# A nanobody against a homeodomain-like protein

The surface this nanobody covers is largely helical, with charged side chains beside hydrophobic ones, and extends onto loops near the C-terminus. It belongs to a homeodomain-like protein from Blyttiomyces helicus.

Target: MAIPEDTPLYDVLAPAEVQTCSALRIQPELYLHIKERVLSEVPKSRFKKVDTKKWFRIDVNKVGVLYDWFRFLGWIPSDDEWTLP

Starting nanobody: EVQLVESGGGLVQPGGSLRLSCAASGVTSSSNIMGWFRQAPGKGREFVATHLSLPGIGRTNYADSVKGRFTISRDNAGNSVYLQMNSLRAEDTAVYYCLFWDTDPNRVGEKLRYWGQGTQVTVSS

Structure prediction before any mutation:
């Protein structure tokens, strides 16, 4: 289901985030919850993609796509970079 | 670019208090993490406290070793972060580093994480 422009929180997301929510058929509020949970954990502990799939009650494939995107953005360190510089 | 200016470190007796400050300049995003890590001599850099800012969300997190003693706070503009350190112990002795971490998705390929030069906190026993 596409994300209408009048959806709550639509105008506070970056265009790329809106595009991702639309592609994955997730609401902006859920996306922000996932972003909050994942980003809050990076300073605290190491985790893998499979760990994040356990954190949320949604399609694990959608979580996996978000994990890969956050890795591409540089928000989640690669496996050998977990000692945050 | 983002620049961080730290202050507030010093020498204090056990049980004392200090307040660290970190002012960020050059910040252009409202989605970011600011916070504090510390490094004691001969040890790795250790998480202390962070504040995550996202639309409609302000989330603080603390290391277990400092919960109830340290409080992270942030000014209204989100450009300065503070660490109130109470009930200080000898094991809190370390160089404390301010972190700024840009979580804006428009920053692909850019530098996302910035560290201050550190401020020394010494709790004499």

Every structure and binding verdict here comes from computation, not measurement. Numbering runs sequentially along each chain, without an antibody scheme. Each step makes swaps in the nanobody and compares the result with the parent sequence, the best design so far.

## Step 1: I57R + L112T

Q: In CDR2, Ile57 rests on target Glu36; in CDR3, Leu112 rests on target Gly74. Any binding benefit from I57R + L112T?

A: Yes, a predicted benefit, and this becomes the parent sequence. Arg57 forms a salt bridge with target Glu36, lies along Leu32 and His33, and hydrogen-bonds to the Glu29 backbone. Thr112 has no lasting contact, so arginine is the likelier contributor, though neither swap is tested alone.

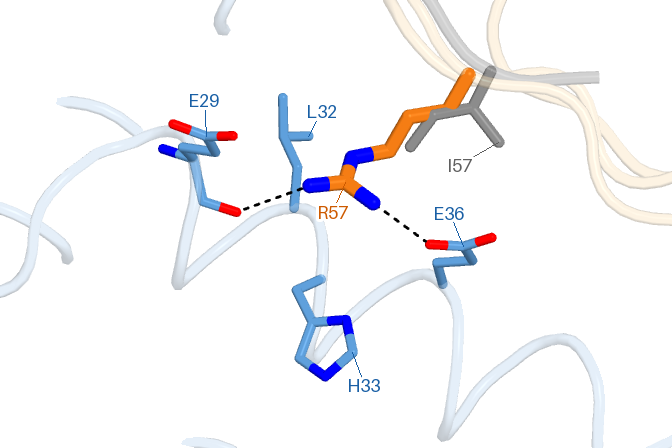
I57R beside target Glu29, Leu32, His33 and Glu36, with the old side chain gray, the new orange and the target blue. Dashes in these pictures mark polar contacts in a single prediction; some don't hold up in repeat predictions, and the text doesn't count them.

## Step 2: R57P + G58S

Q: Arg57 holds that salt bridge, while Gly58 only grazes target Glu36. Does R57P + G58S strengthen or weaken the complex?

A: It weakens the modelled complex. Ser58 gains a backbone hydrogen bond to target Glu36, but Pro57 hardly reaches it, and binder Arg59 also loses its bridge there. The lost charge pairing probably outweighs the gain.

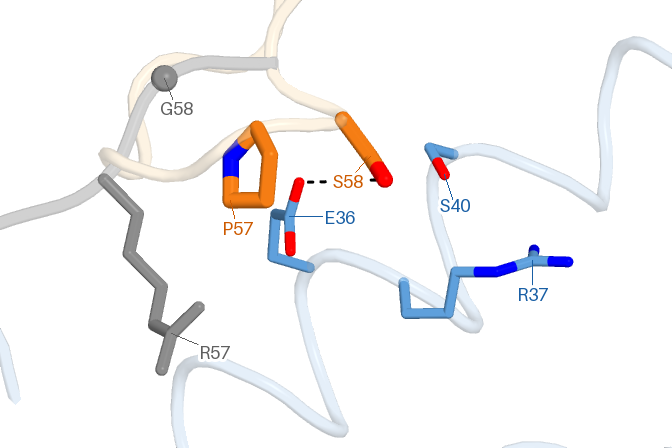
R57P + G58S near target Glu36, Arg37 and Ser40, with the old binder laid onto the new pose.

## Step 3: R57K + R59K + W101L

Q: Both CDR2 arginines pair with target Glu36, and Arg59 hydrogen-bonds to Ser40. CDR3's Trp101 sits against target Leu39, Val42, Pro43 and Trp75. Is R57K + R59K + W101L favourable or unfavourable for binding?

A: Strongly unfavourable, by prediction. Lys57 keeps its bridge, Lys59 does not, and Leu101 merely brushes target Gly74 and Trp75. Charge is conserved, so lost packing and arginine's hydrogen-bonding geometry may both matter.

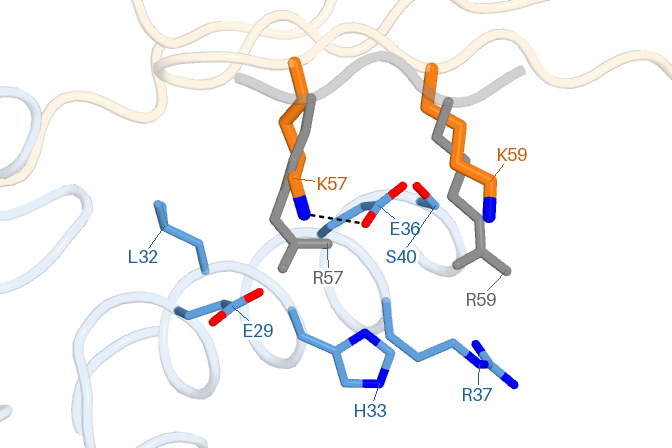
R57K + R59K with target Glu29, Leu32, His33, Glu36, Arg37 and Ser40.

## Step 4: T103V + R113Y

Q: In CDR3, Thr103 touches target Leu39 and makes a backbone hydrogen bond to Lys35. Arg113 hydrogen-bonds to the target's Trp75 backbone. Is T103V + R113Y positive, negative or null for affinity?

A: Positive, the prediction says, and both swaps join the parent sequence. Those hydrogen bonds survive, while Val103 adds packing on target Lys35 and Trp75, and Tyr113 on Leu84 and Pro85. Burying more nonpolar surface plausibly explains the gain.

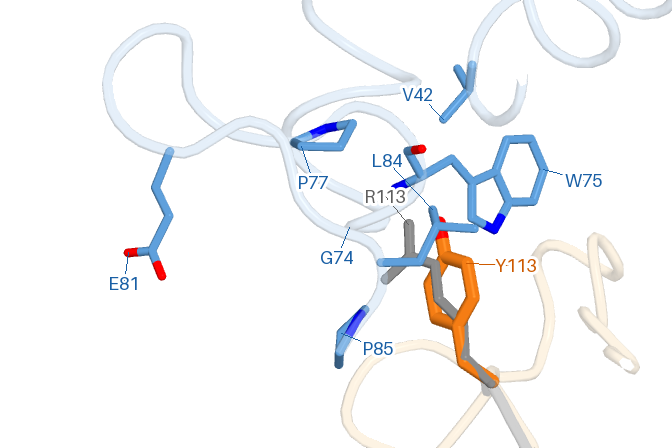
R113Y among target Val42, Gly74, Trp75, Pro77, Glu81, Leu84 and Pro85.

## Step 5: W101F + P105S

Q: Trp101 covers its hydrophobic patch, and Pro105 nestles against target Ala14, Glu17, Trp69, Leu73 and Trp75. Any benefit from W101F + P105S?

A: None; it is a large predicted liability. Phe101 retains only target Val42 and Trp75, and Ser105 only Glu17 and Trp75. Both smaller side chains seem to leave hydrophobic surface uncovered.

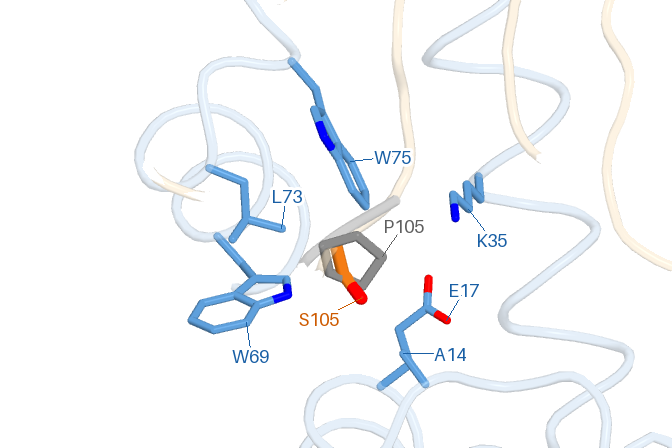
P105S with target Ala14, Glu17, Lys35, Trp69, Leu73 and Trp75.

## Step 6: G58P + W101P + D104E

Q: Gly58 and Asp104 just skim target Glu36 and Trp75 respectively, while Trp101 packs extensively. Does G58P + W101P + D104E strengthen or weaken the complex?

A: It greatly weakens predicted binding, leaving no reliable placement for the nanobody. Losing the tryptophan is a reasonable suspect, but either proline could also distort its loop.

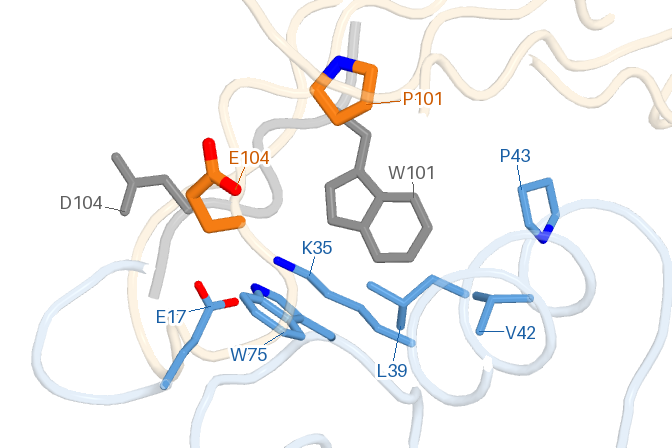
W101P + D104E laid onto the earlier pose, near target Glu17, Lys35, Leu39, Val42, Pro43 and Trp75.

## Step 7: R57E + Y113D

Q: Arg57 pairs with target Glu36, and Tyr113 lies on target Leu84 and Pro85. Is R57E + Y113D favourable or unfavourable?

A: Very unfavourable in the model. Glu57 brings negative charge close to target Glu36, and Asp113 has no stable contact. Repulsion at one site probably compounds lost packing at the other.

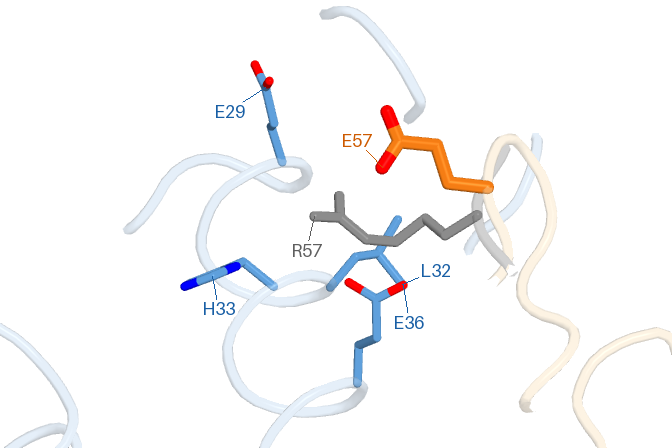
R57E facing target Glu29, Leu32, His33 and Glu36.

## Step 8: D102M + Y113M

Q: Asp102 scarcely meets target Trp75, whose backbone accepts a hydrogen bond from Tyr113. How would you rate D102M + Y113M for affinity?

A: Null, most likely: the prediction hardly moves, and the parent sequence stays. Met102 remains peripheral. Met113 gives up the hydrogen bond but still covers target Leu84 and Pro85, suggesting that this packing matters more.

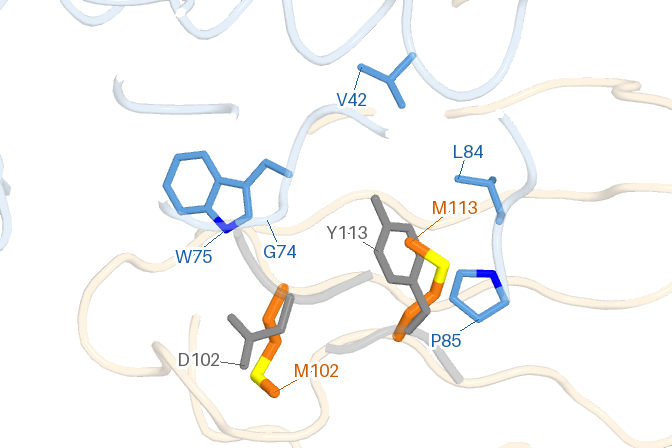
Y113M + D102M with target Val42, Gly74, Trp75, Leu84 and Pro85.

## Step 9: P55L + Y113L

Q: CDR2's Pro55 touches target Val12 and Leu32, and Tyr113 spans target Leu84 and Pro85. Any benefit from P55L + Y113L?

A: No, predicted binding falls. Leu55 keeps only target Val12, Leu113 keeps only Leu84, and binder Arg59 loses its salt bridge. Shape apparently counts as well as hydrophobicity.

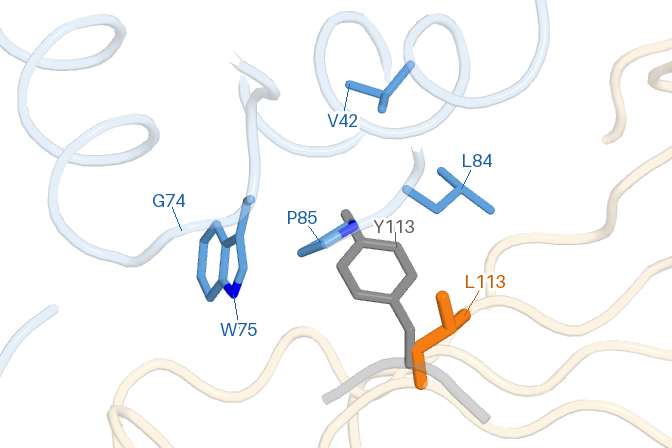
Y113L with target Val42, Gly74, Trp75, Leu84 and Pro85.

## Step 10: L54Q + V103D

Q: Leu54 leans on target Lys35 and Glu36, and Val103 on target Lys35, Leu39 and Trp75. Does L54Q + V103D strengthen or weaken the complex?

A: It weakens it sharply in the prediction, and no trustworthy pose emerges. A nearby lysine might seem to invite aspartate, but burying a charge beside leucine and tryptophan is probably costly.

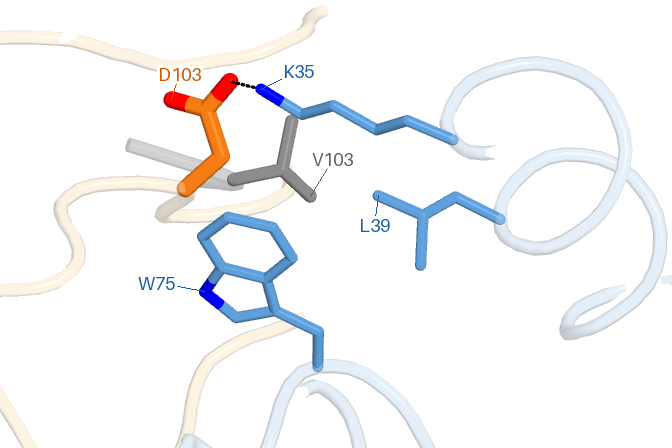
V103D with target Lys35, Leu39 and Trp75.

## Step 11: L54D + R57N + Y113T

Q: Leu54 and Arg57 both meet target Glu36, while Tyr113 covers target Leu84 and Pro85. Is L54D + R57N + Y113T favourable or unfavourable?

A: Heavily unfavourable for predicted binding, with no dependable pose. Adding an acid and removing a base near target Glu36 could be responsible, as could threonine's short reach.

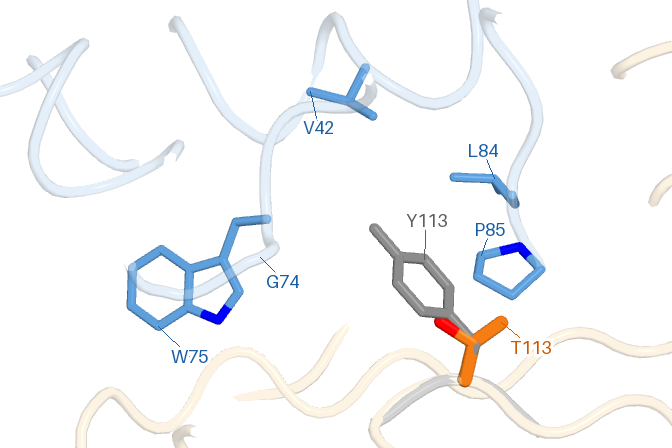
Y113T laid onto the earlier pose, near target Val42, Gly74, Trp75, Leu84 and Pro85.

## Step 12: P55E + R57Y + G58S

Q: Pro55 contacts target Val12 and Leu32, Arg57 bridges to Glu36, and Gly58 grazes it. Positive, negative or null for P55E + R57Y + G58S?

A: Strongly negative for computed affinity, and the binder's position becomes uncertain. Tyrosine cannot form the salt bridge, and glutamate likely suits proline's nonpolar neighbours poorly.

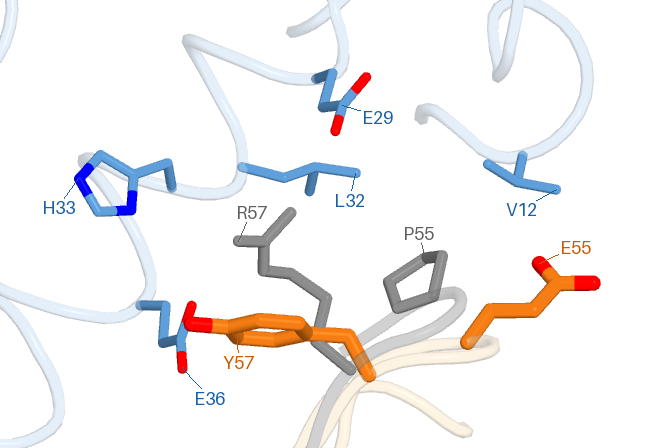
R57Y + P55E laid onto the earlier pose, near target Val12, Glu29, Leu32, His33 and Glu36.

## Step 13: L52R + V103N

Q: CDR2's Leu52 lies against target Glu36, Leu39 and Ser40, and Val103 also touches Leu39. Any benefit from L52R + V103N?

A: None; the predicted loss is severe, with no convincing pose. Both swaps put polar groups where nonpolar side chains flanked target Leu39, which may be the trouble.

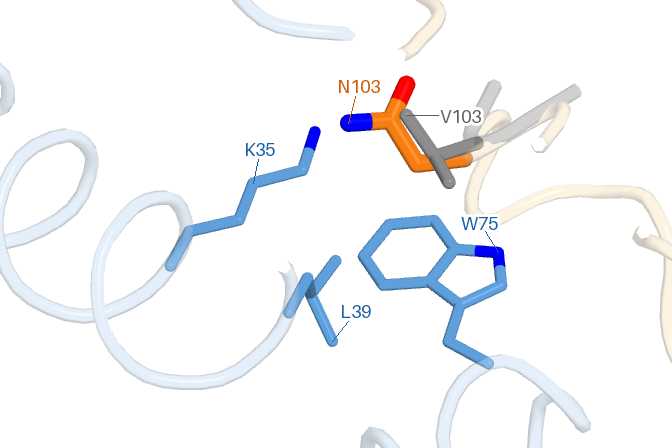
V103N with target Lys35, Leu39 and Trp75.

## Step 14: L52E + P55D + R59V

Q: Leu52 and Arg59 meet target Glu36 and Ser40, while Pro55 touches target Val12 and Leu32. Does L52E + P55D + R59V strengthen or weaken the complex?

A: The modelled complex is much weaker. Asp55 gains a salt bridge to target Lys35 but sits near Glu17. Glu52 approaches target Glu36, which Val59 hardly touches. Repulsion and the lost arginine likely overwhelm the new bridge.

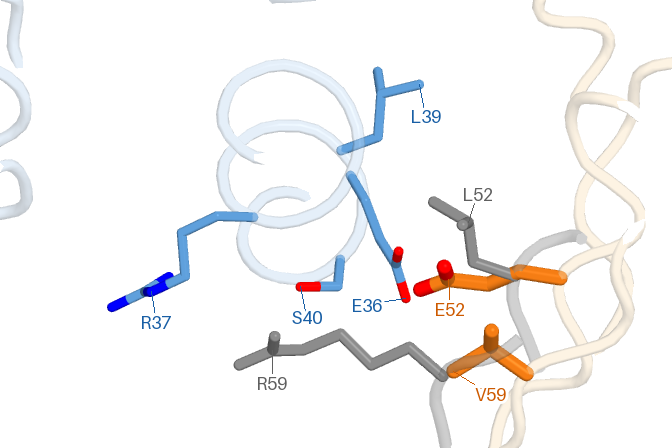
L52E + R59V with target Glu36, Arg37, Leu39 and Ser40.

## Step 15: I33W + V108I + Y113W

Q: CDR1's Ile33 touches target Leu39, CDR3's Val108 touches target Leu73, and Tyr113 covers target Leu84 and Pro85. Is I33W + V108I + Y113W favourable or unfavourable?

A: Very unfavourable, as computed. Trp33 adds target Val42 and Pro43, and Ile108 keeps Leu73, but Trp113 holds only Pro85. Binder Arg59 loses its salt bridge and hydrogen bond, so the extra bulk may shift the fit.

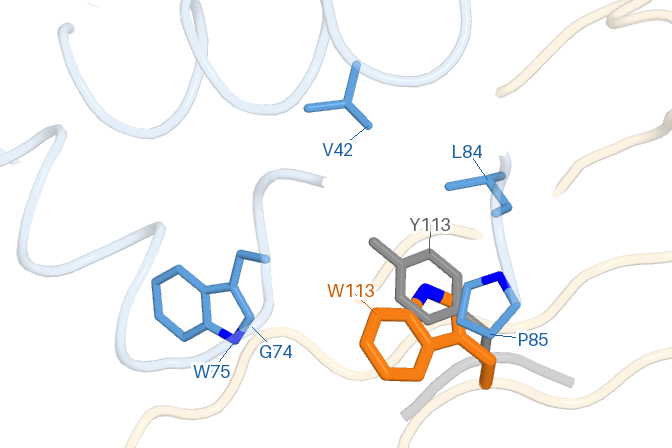
Y113W with target Val42, Gly74, Trp75, Leu84 and Pro85.

## Step 16: L52R + V103G + N106R

Q: Leu52 and Val103 flank target Leu39, while Asn106 brushes target Ala14. How does L52R + V103G + N106R rate for affinity?

A: Deeply negative by prediction, without a credible pose. Glycine removes valine's packing and arginine may crowd position 52, though the causes cannot be separated.

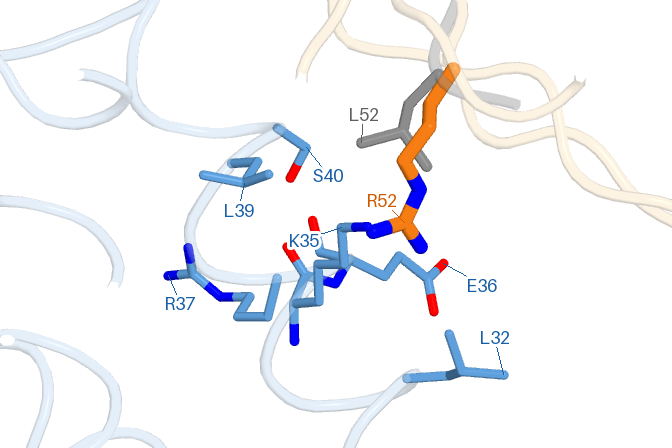
L52R laid onto the earlier pose, near target Leu32, Lys35, Glu36, Arg37, Leu39 and Ser40.

## Step 17: T50Y + P55Y

Q: In CDR2, Thr50 rests on target Pro43, and Pro55 on target Val12 and Leu32. Any benefit from T50Y + P55Y?

A: No, it is a major predicted liability. Yet Tyr50 hydrogen-bonds to target Ser40, and Tyr55 to Glu17 and Lys35. Binder Ile33 and Leu52 lose touch with target Leu39, hinting at crowding, but the contacts do not fully explain the drop.

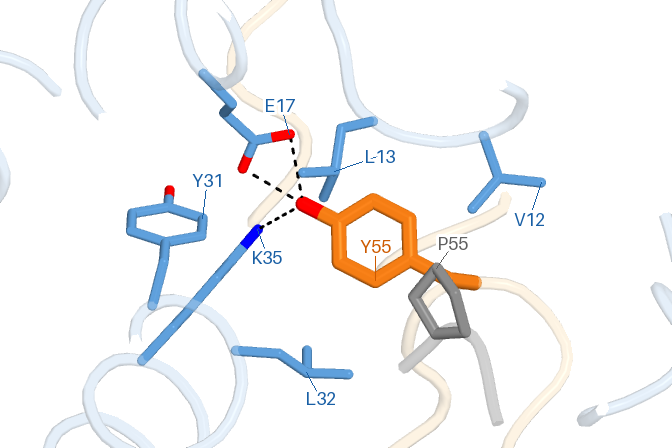
P55Y with target Val12, Leu13, Glu17, Tyr31, Leu32 and Lys35.

## Step 18: I33V + N106G + V108P

Q: Ile33 touches target Leu39, Asn106 skims target Ala14, and Val108 touches target Leu73. Does I33V + N106G + V108P strengthen or weaken the complex?

A: It strengthens the modelled complex, and all three swaps are kept. Pro108 rests on target Phe72, Gly106 grazes Leu73, and Val33 has no persistent contact. Binder Arg57 regains a hydrogen bond to the target's Glu29 backbone, lost in step 4. These contacts explain little; glycine and proline may favour a suitable CDR3 shape.

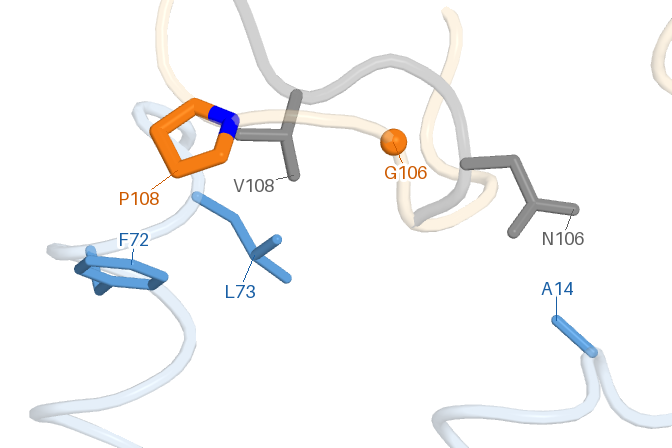
V108P + N106G with target Ala14, Phe72 and Leu73.

## What this target wants

The best design overall carries I33V + I57R + T103V + N106G + V108P + L112T + R113Y. It is predicted to bind far better than the start, with a confidently modelled interface.

Final nanobody: EVQLVESGGGLVQPGGSLRLSCAASGVTSSSNVMGWFRQAPGKGREFVATHLSLPGRGRTNYADSVKGRFTISRDNAGNSVYLQMNSLRAEDTAVYYCLFWDVDPGRPGEKTYYWGQGTQVTVSS

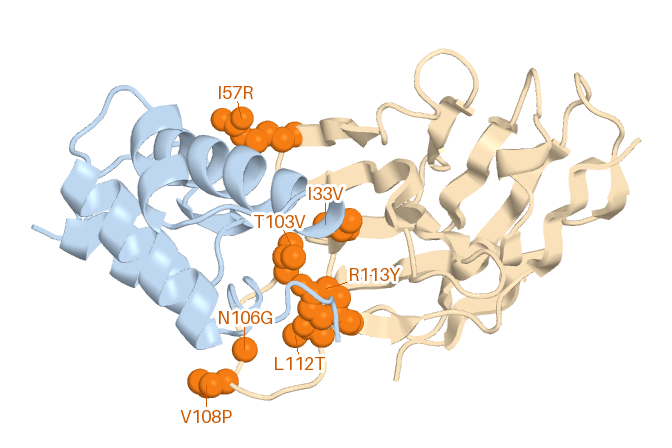
The final complex, with the target pale blue, the binder pale orange and side chains changed from the start as orange spheres.

Because the swaps come in groups, each position's preference is an inference. In CDR2, the predictions favour arginines at 57 and 59 around target Glu36, leucines at 52 and 54 against the same helix, and compact Thr50 and Pro55.

In CDR3, they favour well-fitted nonpolar side chains: Trp101 and Val103 against target Leu39 and Trp75, Pro105 by target Trp69, and Pro108 on target Phe72. Position 113 appears to need a side chain spanning target Leu84 and Pro85, as tyrosine and methionine do. Framework Phe37 and Phe47 support the interface at target Pro43.

The predictions argue against acids near target Glu36, polar replacements at binder positions 52, 54 and 103, anything smaller at 101, and extra bulk at 33, 50 or 55, even when it brings new contacts.